Designing a minibinder against a uracil-DNA glycosylase-like protein

The target is a uracil-DNA glycosylase-like domain-containing protein from an unclassified member of the Actinomycetota, and the sequence used may be just one domain of it. The site combines a proline-containing loop with an arginine-rich helical surface and the tail beyond it.

Target sequence: MRLPARLCPKPRILFVGINPSLTSARVGHHFAGPGNPFYRLLHAAGFVPQPLTFVDDARLPEYGLALTNIAERATREAAELTAADYSRGRKQLARTIATIRPAVVAFVGGTAYRQFFGPSATSGPGAKPERVCGATVFVVPNPSGRNAAYPGFVDKLVWYRRLKRRIDRLEAGGARSRIPGDRRRPGVAPFTS

Starting binder, a helical protein of 89 residues: MTEEEYEEYRLTEEEQEDALEFFDEMIDELEDLIENGTPEQVRESYEHTMNTFREVIENAEEYRSDPEYIRGLRELKREFEEVYRNRKR

Modelled complex:
Amino acid sequence: MRLPARLCPKPRILFVGINPSLTSARVGHHFAGPGNPFYRLLHAAGFVPQPLTFVDDARLPEYGLALTNIAERATREAAELTAADYSRGRKQLARTIATIRPAVVAFVGGTAYRQFFGPSATSGPGAKPERVCGATVFVVPNPSGRNAAYPGFVDKLVWYRRLKRRIDRLEAGGARSRIPGDRRRPGVAPFTS
Amino acid sequence: MTEEEYEEYRLTEEEQEDALEFFDEMIDELEDLIENGTPEQVRESYEHTMNTFREVIENAEEYRSDPEYIRGLRELKREFEEVYRNRKR
């Protein structure tokens, strides 16, 4: 059982979850779990101009927001995913990123981030030192479930607002000038050995 | 750990450059937040980036990354700490 990604070319943000819940796969919408605050977090952080619900997930690309998961297979719990699920998912996700070229890849929860980058992955939410096809990397808390570090809506919203500030800064900087880090980094072939 | 295992976990030259660029960008972000943000945003950014420095440096030492890379990380960390220390008092 699978849930199609919601993609667009050059999204502001590609959100990457672990895999679809059985509920999300059954109803055909991302983040459709009971009481899942993902869409409330997007609105409260300023990504969308009005409140949305999971039935509106296909509209998120209109705002430059893409949705996918690292693993395609829907499960009751992420713990059911196999190493093979993640191996296929990493390859597919890398291909998707290379194709659509997001400005930011935002992993939803630390597990998806750690599964994509492996042992070098750093802990906690926030901006991350990795790049993928020029995209910067960010981690936000999983919107659903209980977590002692991010127990409530407000605790999670802090990180969604930081993500919003990050993308706004990138968009303002991109409009004005070259970002020295980005230009110097891609020069593996043209400018540096 | 074997040499093959060290090589597997060690960041490539490109990944090391990405990390150095990230920390340079985080210095710029902290300076912007000091000037244009709230005290809470400054503290949160400082704490997050310091934790990231610690983990990246620990990994670089653990997996025997290039000494020049480790020195670069330490130099950026010192600069980052100085920016925070010199914020409005």

Every structure and every statement about binding here comes from computation, not measurement. Changes are made to binder residues, and each trial builds on the running best, initially the starting design.

Trial 1 is D18G+S45T, and the complex is predicted to weaken greatly. Binder D18, in helix 2, originally lies against target R131, while S45 in helix 3 has no lasting contact. The variant cannot be placed reliably on the target, and this trial alone cannot separate the two changes.

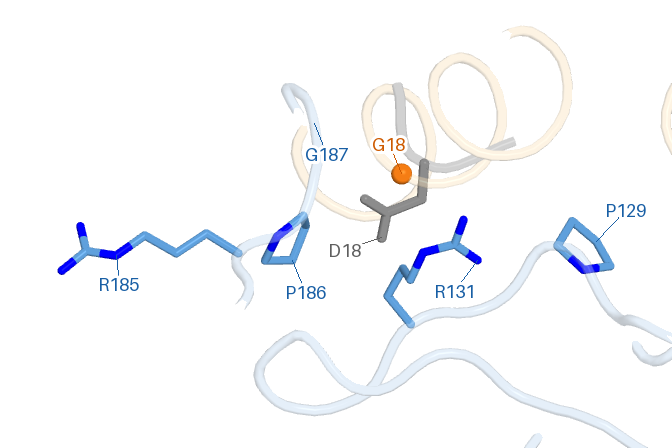
D18G near target P129, R131 and R185, with the old side chain gray, the new one orange and target residues blue. Throughout, dashed lines are the polar contacts of just the one model drawn; the description keeps to bonds found in a majority of the models.

In trial 2, E44N+T52N sharply decreases the binder's predicted affinity. In helix 3, E44 rests against target R162 and T52 against target P129, but the variant has no dependable binding mode. Losing either the charge beside arginine or the methyl group beside proline could be responsible.

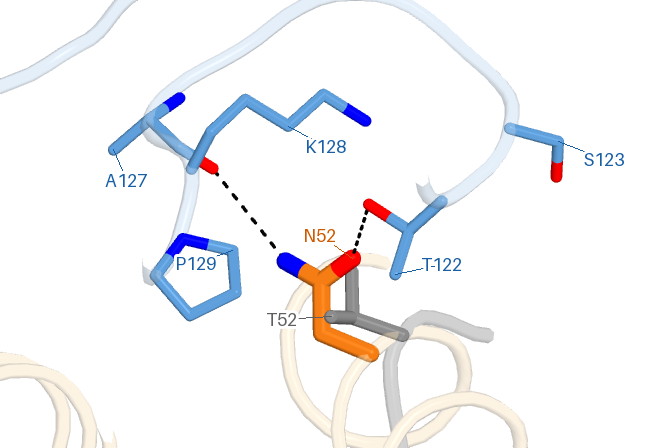
T52N beside target A127, K128 and P129.

The L33M variant of trial 3 shows reduced predicted binding. Leucine in helix 2 leans on target R165, which methionine only grazes. The binder moves, gaining contacts that include salt bridges from D28 to target R178 and D32 to target R165. However, E44 leaves target R162, and H48 loses target G126 and its hydrogen bond to the A127 backbone. The gains apparently do not cover these losses.

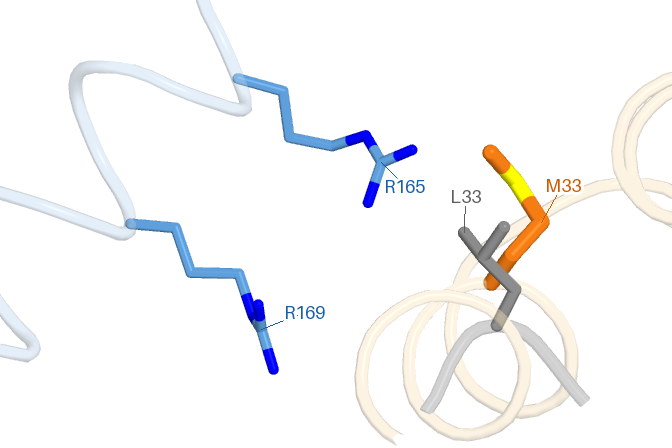
L33M beside target R165 and R169.

Relative to the running best, A19I+E55A in trial 4 makes the modelled interaction much weaker. A19 in helix 2 just reaches target P129. E55 in helix 3 sits against target T122 and S123, hydrogen bonding to S123 and its backbone. No convincing complex emerges. Alanine's side chain cannot make those bonds, though the bulkier isoleucine may also contribute.

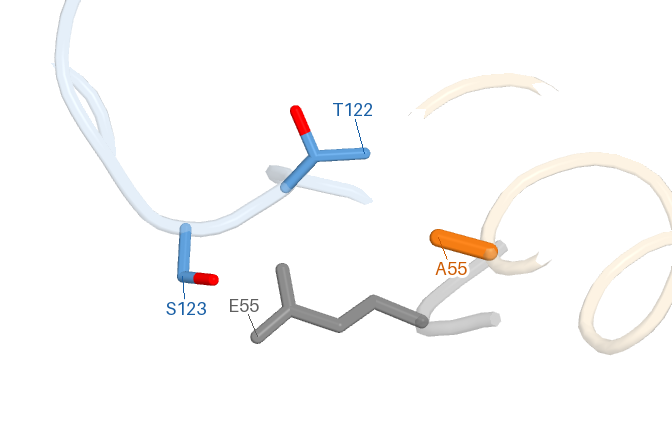
E55A beside target T122 and S123.

With L11F+D18E in trial 5, the predicted complex weakens greatly. L11, in a binder loop, brushes target S120, and D18 meets target R131. Both replacements keep the original chemical character but add size, so crowding is possible. With no reliable placement of the variant, the cause stays open.

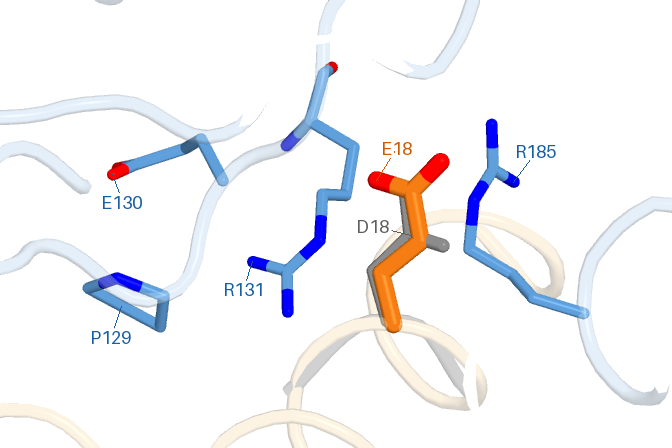
D18E, overlaid on the earlier design's pose, near target P129, E130 and R131.

Trial 6 takes S45T alone, which greatly decreases predicted affinity. Threonine forms a hydrogen bond to target R165, where serine has no stable partner, so the contacts do not explain the loss. This change could by itself account for the result of trial 1.

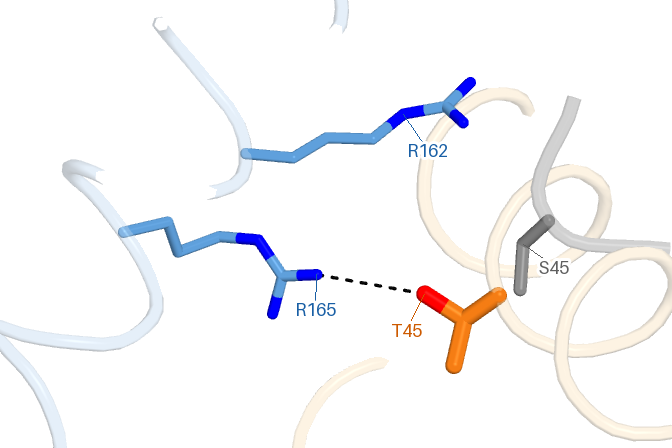
S45T near target R162 and R165.

The F22M variant of trial 7 shows far poorer predicted binding. The F22 ring in helix 2 covers target A127, K128 and P129, whereas the methionine variant finds no convincing position. Methionine is also hydrophobic, which suggests that this stretch of loop needs the ring's broad, rigid surface.

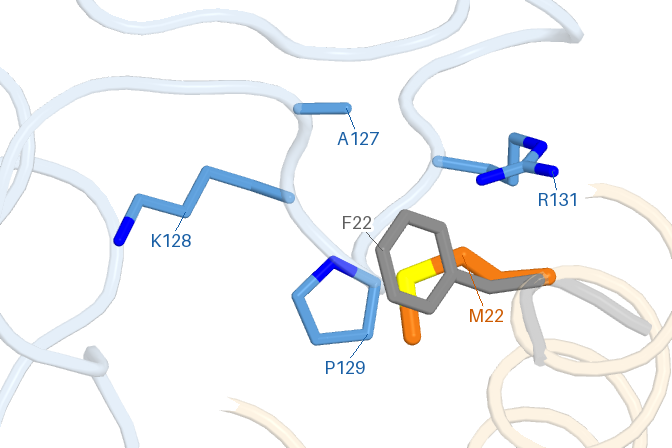
F22M, overlaid on the earlier design's pose, beside target A127, K128 and P129.

In trial 8, D18G alone makes the modelled interaction weaker, though less so than with S45T. The binder shifts, and its contact with target R131 at this position dwindles to a light touch on R131 and P129. Glycine offers no side chain to the arginine and may also loosen helix 2.

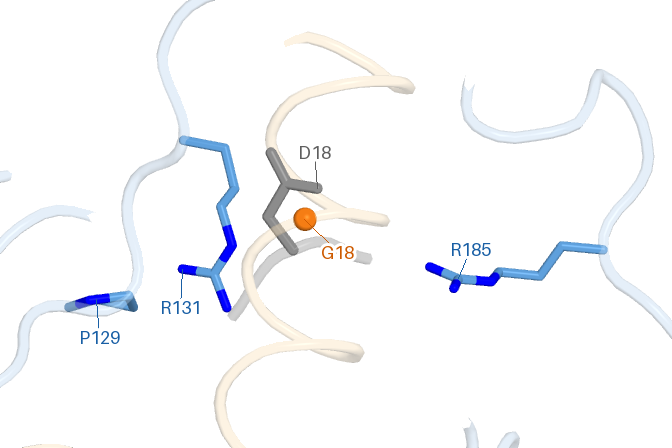
D18G near target P129, R131 and R185.

Trial 9 is E21Y+E29Y, and the computed complex weakens greatly. Both positions are in helix 2, where E21 has no regular partner and E29 skims target R169. The variant cannot be placed with confidence. Trading negative charges for bulky rings plausibly suits this arginine-rich surface poorly, but neither change is isolated.

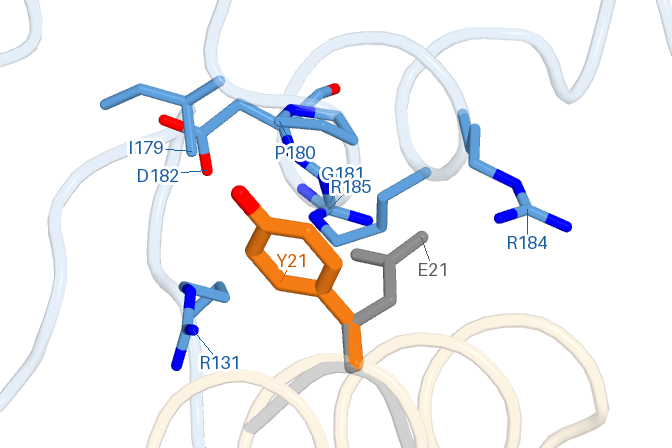
E21Y, overlaid on the earlier design's pose, near target R131, R184 and R185.

In trial 10, F22E sharply decreases predicted affinity. The ring's contact with target A127, K128 and P129 again gives way to an uncertain binding mode. Despite the basic residues nearby, a negative charge seems no better a substitute for the aromatic surface than methionine is.

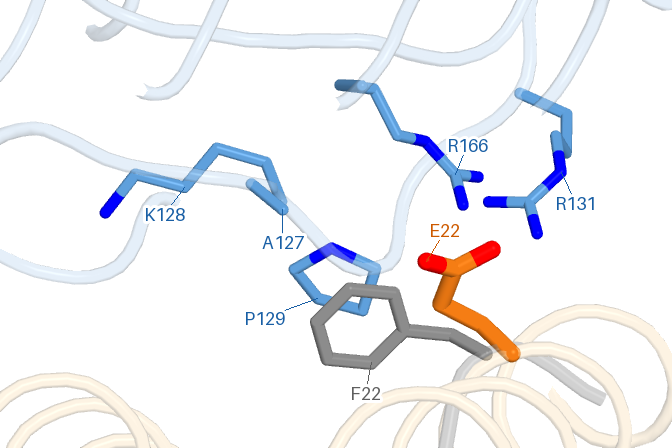
F22E, overlaid on the earlier design's pose, near target K128, P129 and R131.

The E17K+Q41E variant of trial 11 shows improved predicted binding and becomes the running best. Position 17 in helix 2 has no consistent contact before or after. In helix 3, Q41 lies against target R165, which E41 only brushes. The binder repositions, and D28 gains a hydrogen bond to target R169 involving the backbone. Attraction between E41 and R165 may help, but neither change can take the credit alone.

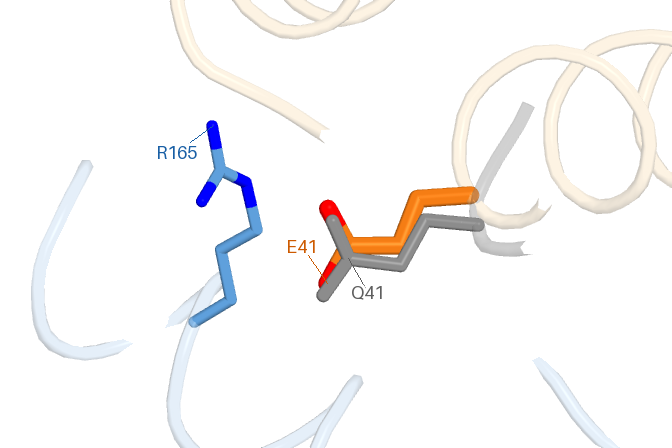
Q41E beside target R165.

Relative to the new running best, E29P+D32G in trial 12 makes the predicted interaction much weaker. E29 now forms a salt bridge with target R166, and D32 with target R169. The variant lacks both acids and has no trustworthy placement. Proline and glycine also tend to disrupt helices, so damage to helix 2 may compound the loss of charge.

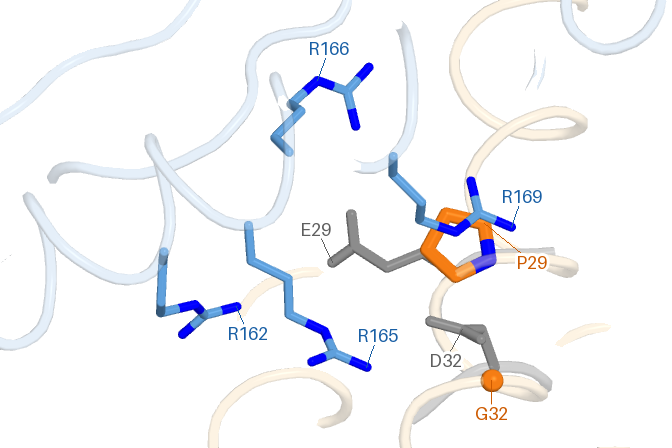
E29P+D32G, overlaid on the earlier design's pose, near target R165, R166 and R169.

With V56Y in trial 13, the modelled complex weakens greatly. Valine in helix 3 only grazes target T122 and P129, while tyrosine presses against both and hydrogen bonds to target E130. But the binder moves, D28 loses its bond to target R169, and E55 no longer nestles against target S123. The large ring may win its own contacts by displacing more useful ones.

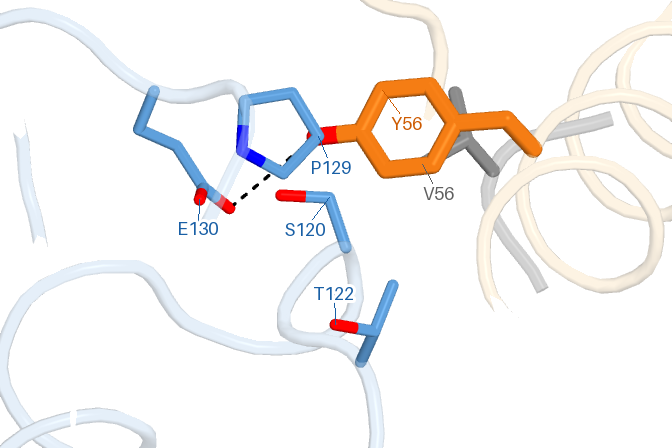
V56Y beside target T122, P129 and E130.

In trial 14, E15Q+A19V increases predicted affinity, and both changes are carried forward. Position 15 in helix 2 remains without a regular partner, while V19 settles against target P129, which alanine hardly reaches. The binder shifts and gives up the bond between D28 and target R169. Closer nonpolar contact with the proline is a plausible reason for the gain, although E15Q may contribute.

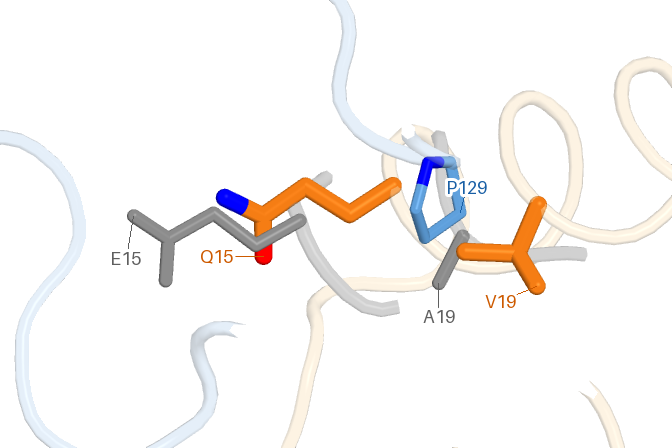
E15Q+A19V, shown with target P129.

Trial 15 tries D18G in this new background, and the variant shows reduced predicted binding. The contact with target R131 gives way to a faint one with P129. As the binder shifts, D28 regains its bond to target R169 and E29 leans on that arginine, apparently without making up for the missing aspartate.

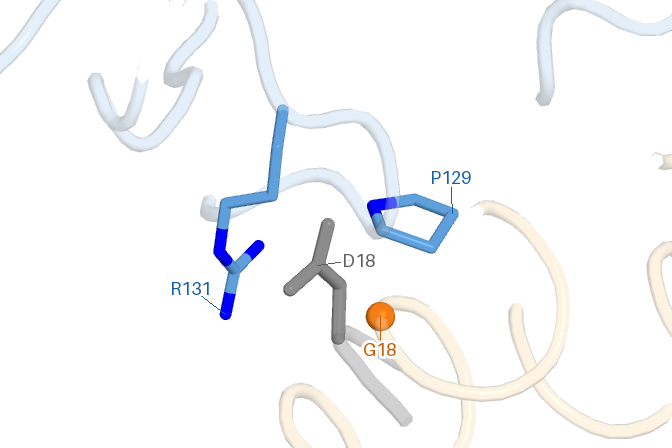
D18G near target P129 and R131.

Relative to the running best, Y6R in trial 16 makes the predicted interaction stronger, and the change is kept. Neither tyrosine nor arginine at this helix 1 position holds a contact with the target. The binder sits somewhat differently, but the contacts do not explain the gain.

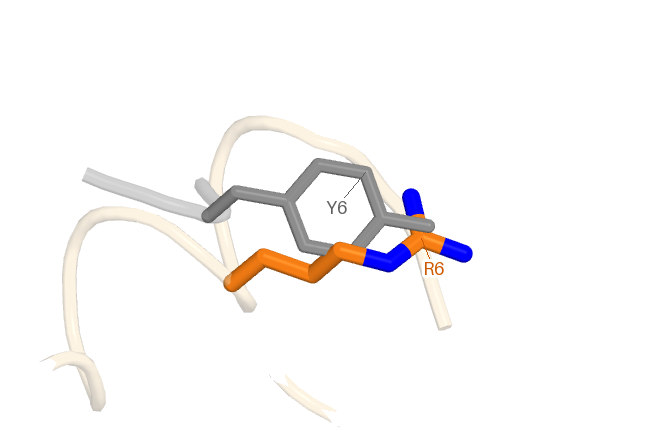
Y6R, with no target residue close enough to be drawn.

With E25L in trial 17, the computed complex weakens. E25 in helix 2 forms salt bridges with target R131 and R166, whereas leucine turns to target F191. The binder shifts, and E21 also loses a salt bridge to R131. The new hydrophobic contact seems a poor exchange for these charge pairs.

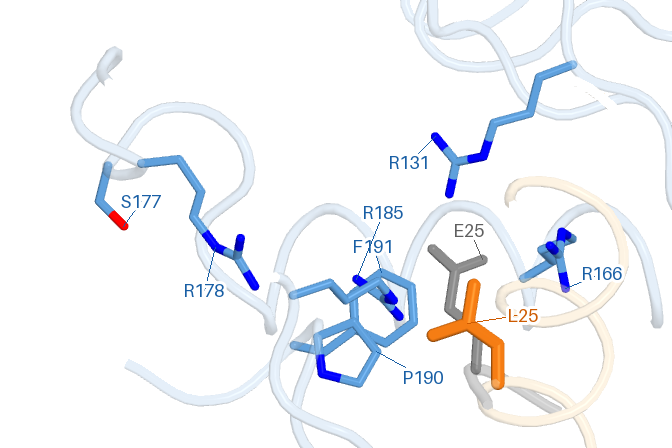
E25L near target R131, R166 and F191.

The best design overall comes from trial 16 and carries Y6R+E15Q+E17K+A19V+Q41E. It is predicted to bind far better than the start, with a confidently modelled interface in which K17 now rests against target F191 and E41 forms a salt bridge with target R165.

Final binder: MTEEEREEYRLTEEQQKDVLEFFDEMIDELEDLIENGTPEEVRESYEHTMNTFREVIENAEEYRSDPEYIRGLRELKREFEEVYRNRKR

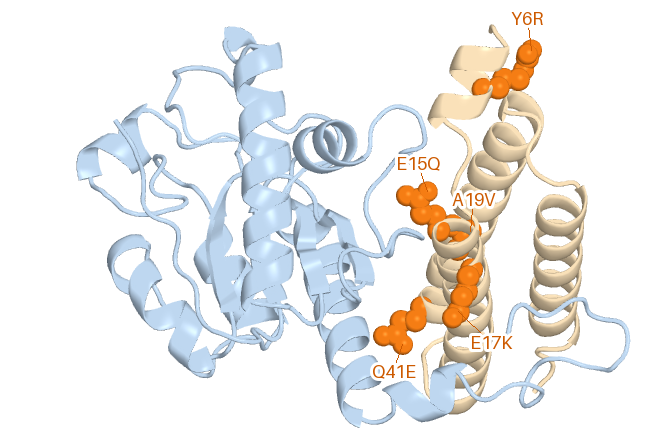
The whole final complex, with the target pale blue, the binder pale orange and side chains that differ from the start as orange spheres.

The predictions favor a binder that covers the target's loop with well-fitted side chains: an aromatic ring at 22 over A127 to P129, with valine at 19 and threonine at 52 against P129. Polar residues line the same loop, with binder H48 hydrogen bonding to the target's P125 and A127 backbone, E55 to S123, and N59 to the S120 backbone. F22 has the most direct support, since the others are changed only in pairs or not at all.

Against the arginines, the predictions favor precisely placed acids. Binder D18, E21 and E25 meet target R131, E25 also reaches R166, E29 and D32 face R169, E41 pairs with R165, and E44 with R162. D18 and E25 each prove useful when changed alone. More negative charge is not a general rule, however, as the best design is less acidic overall than the start.

The predictions disfavor methionine or glutamate at 22, glycine at 18, leucine at 25, methionine at 33, threonine at 45 and tyrosine at 56, as well as proline and glycine together in helix 2. A new contact is worth judging by what the rest of the interface gives up for it.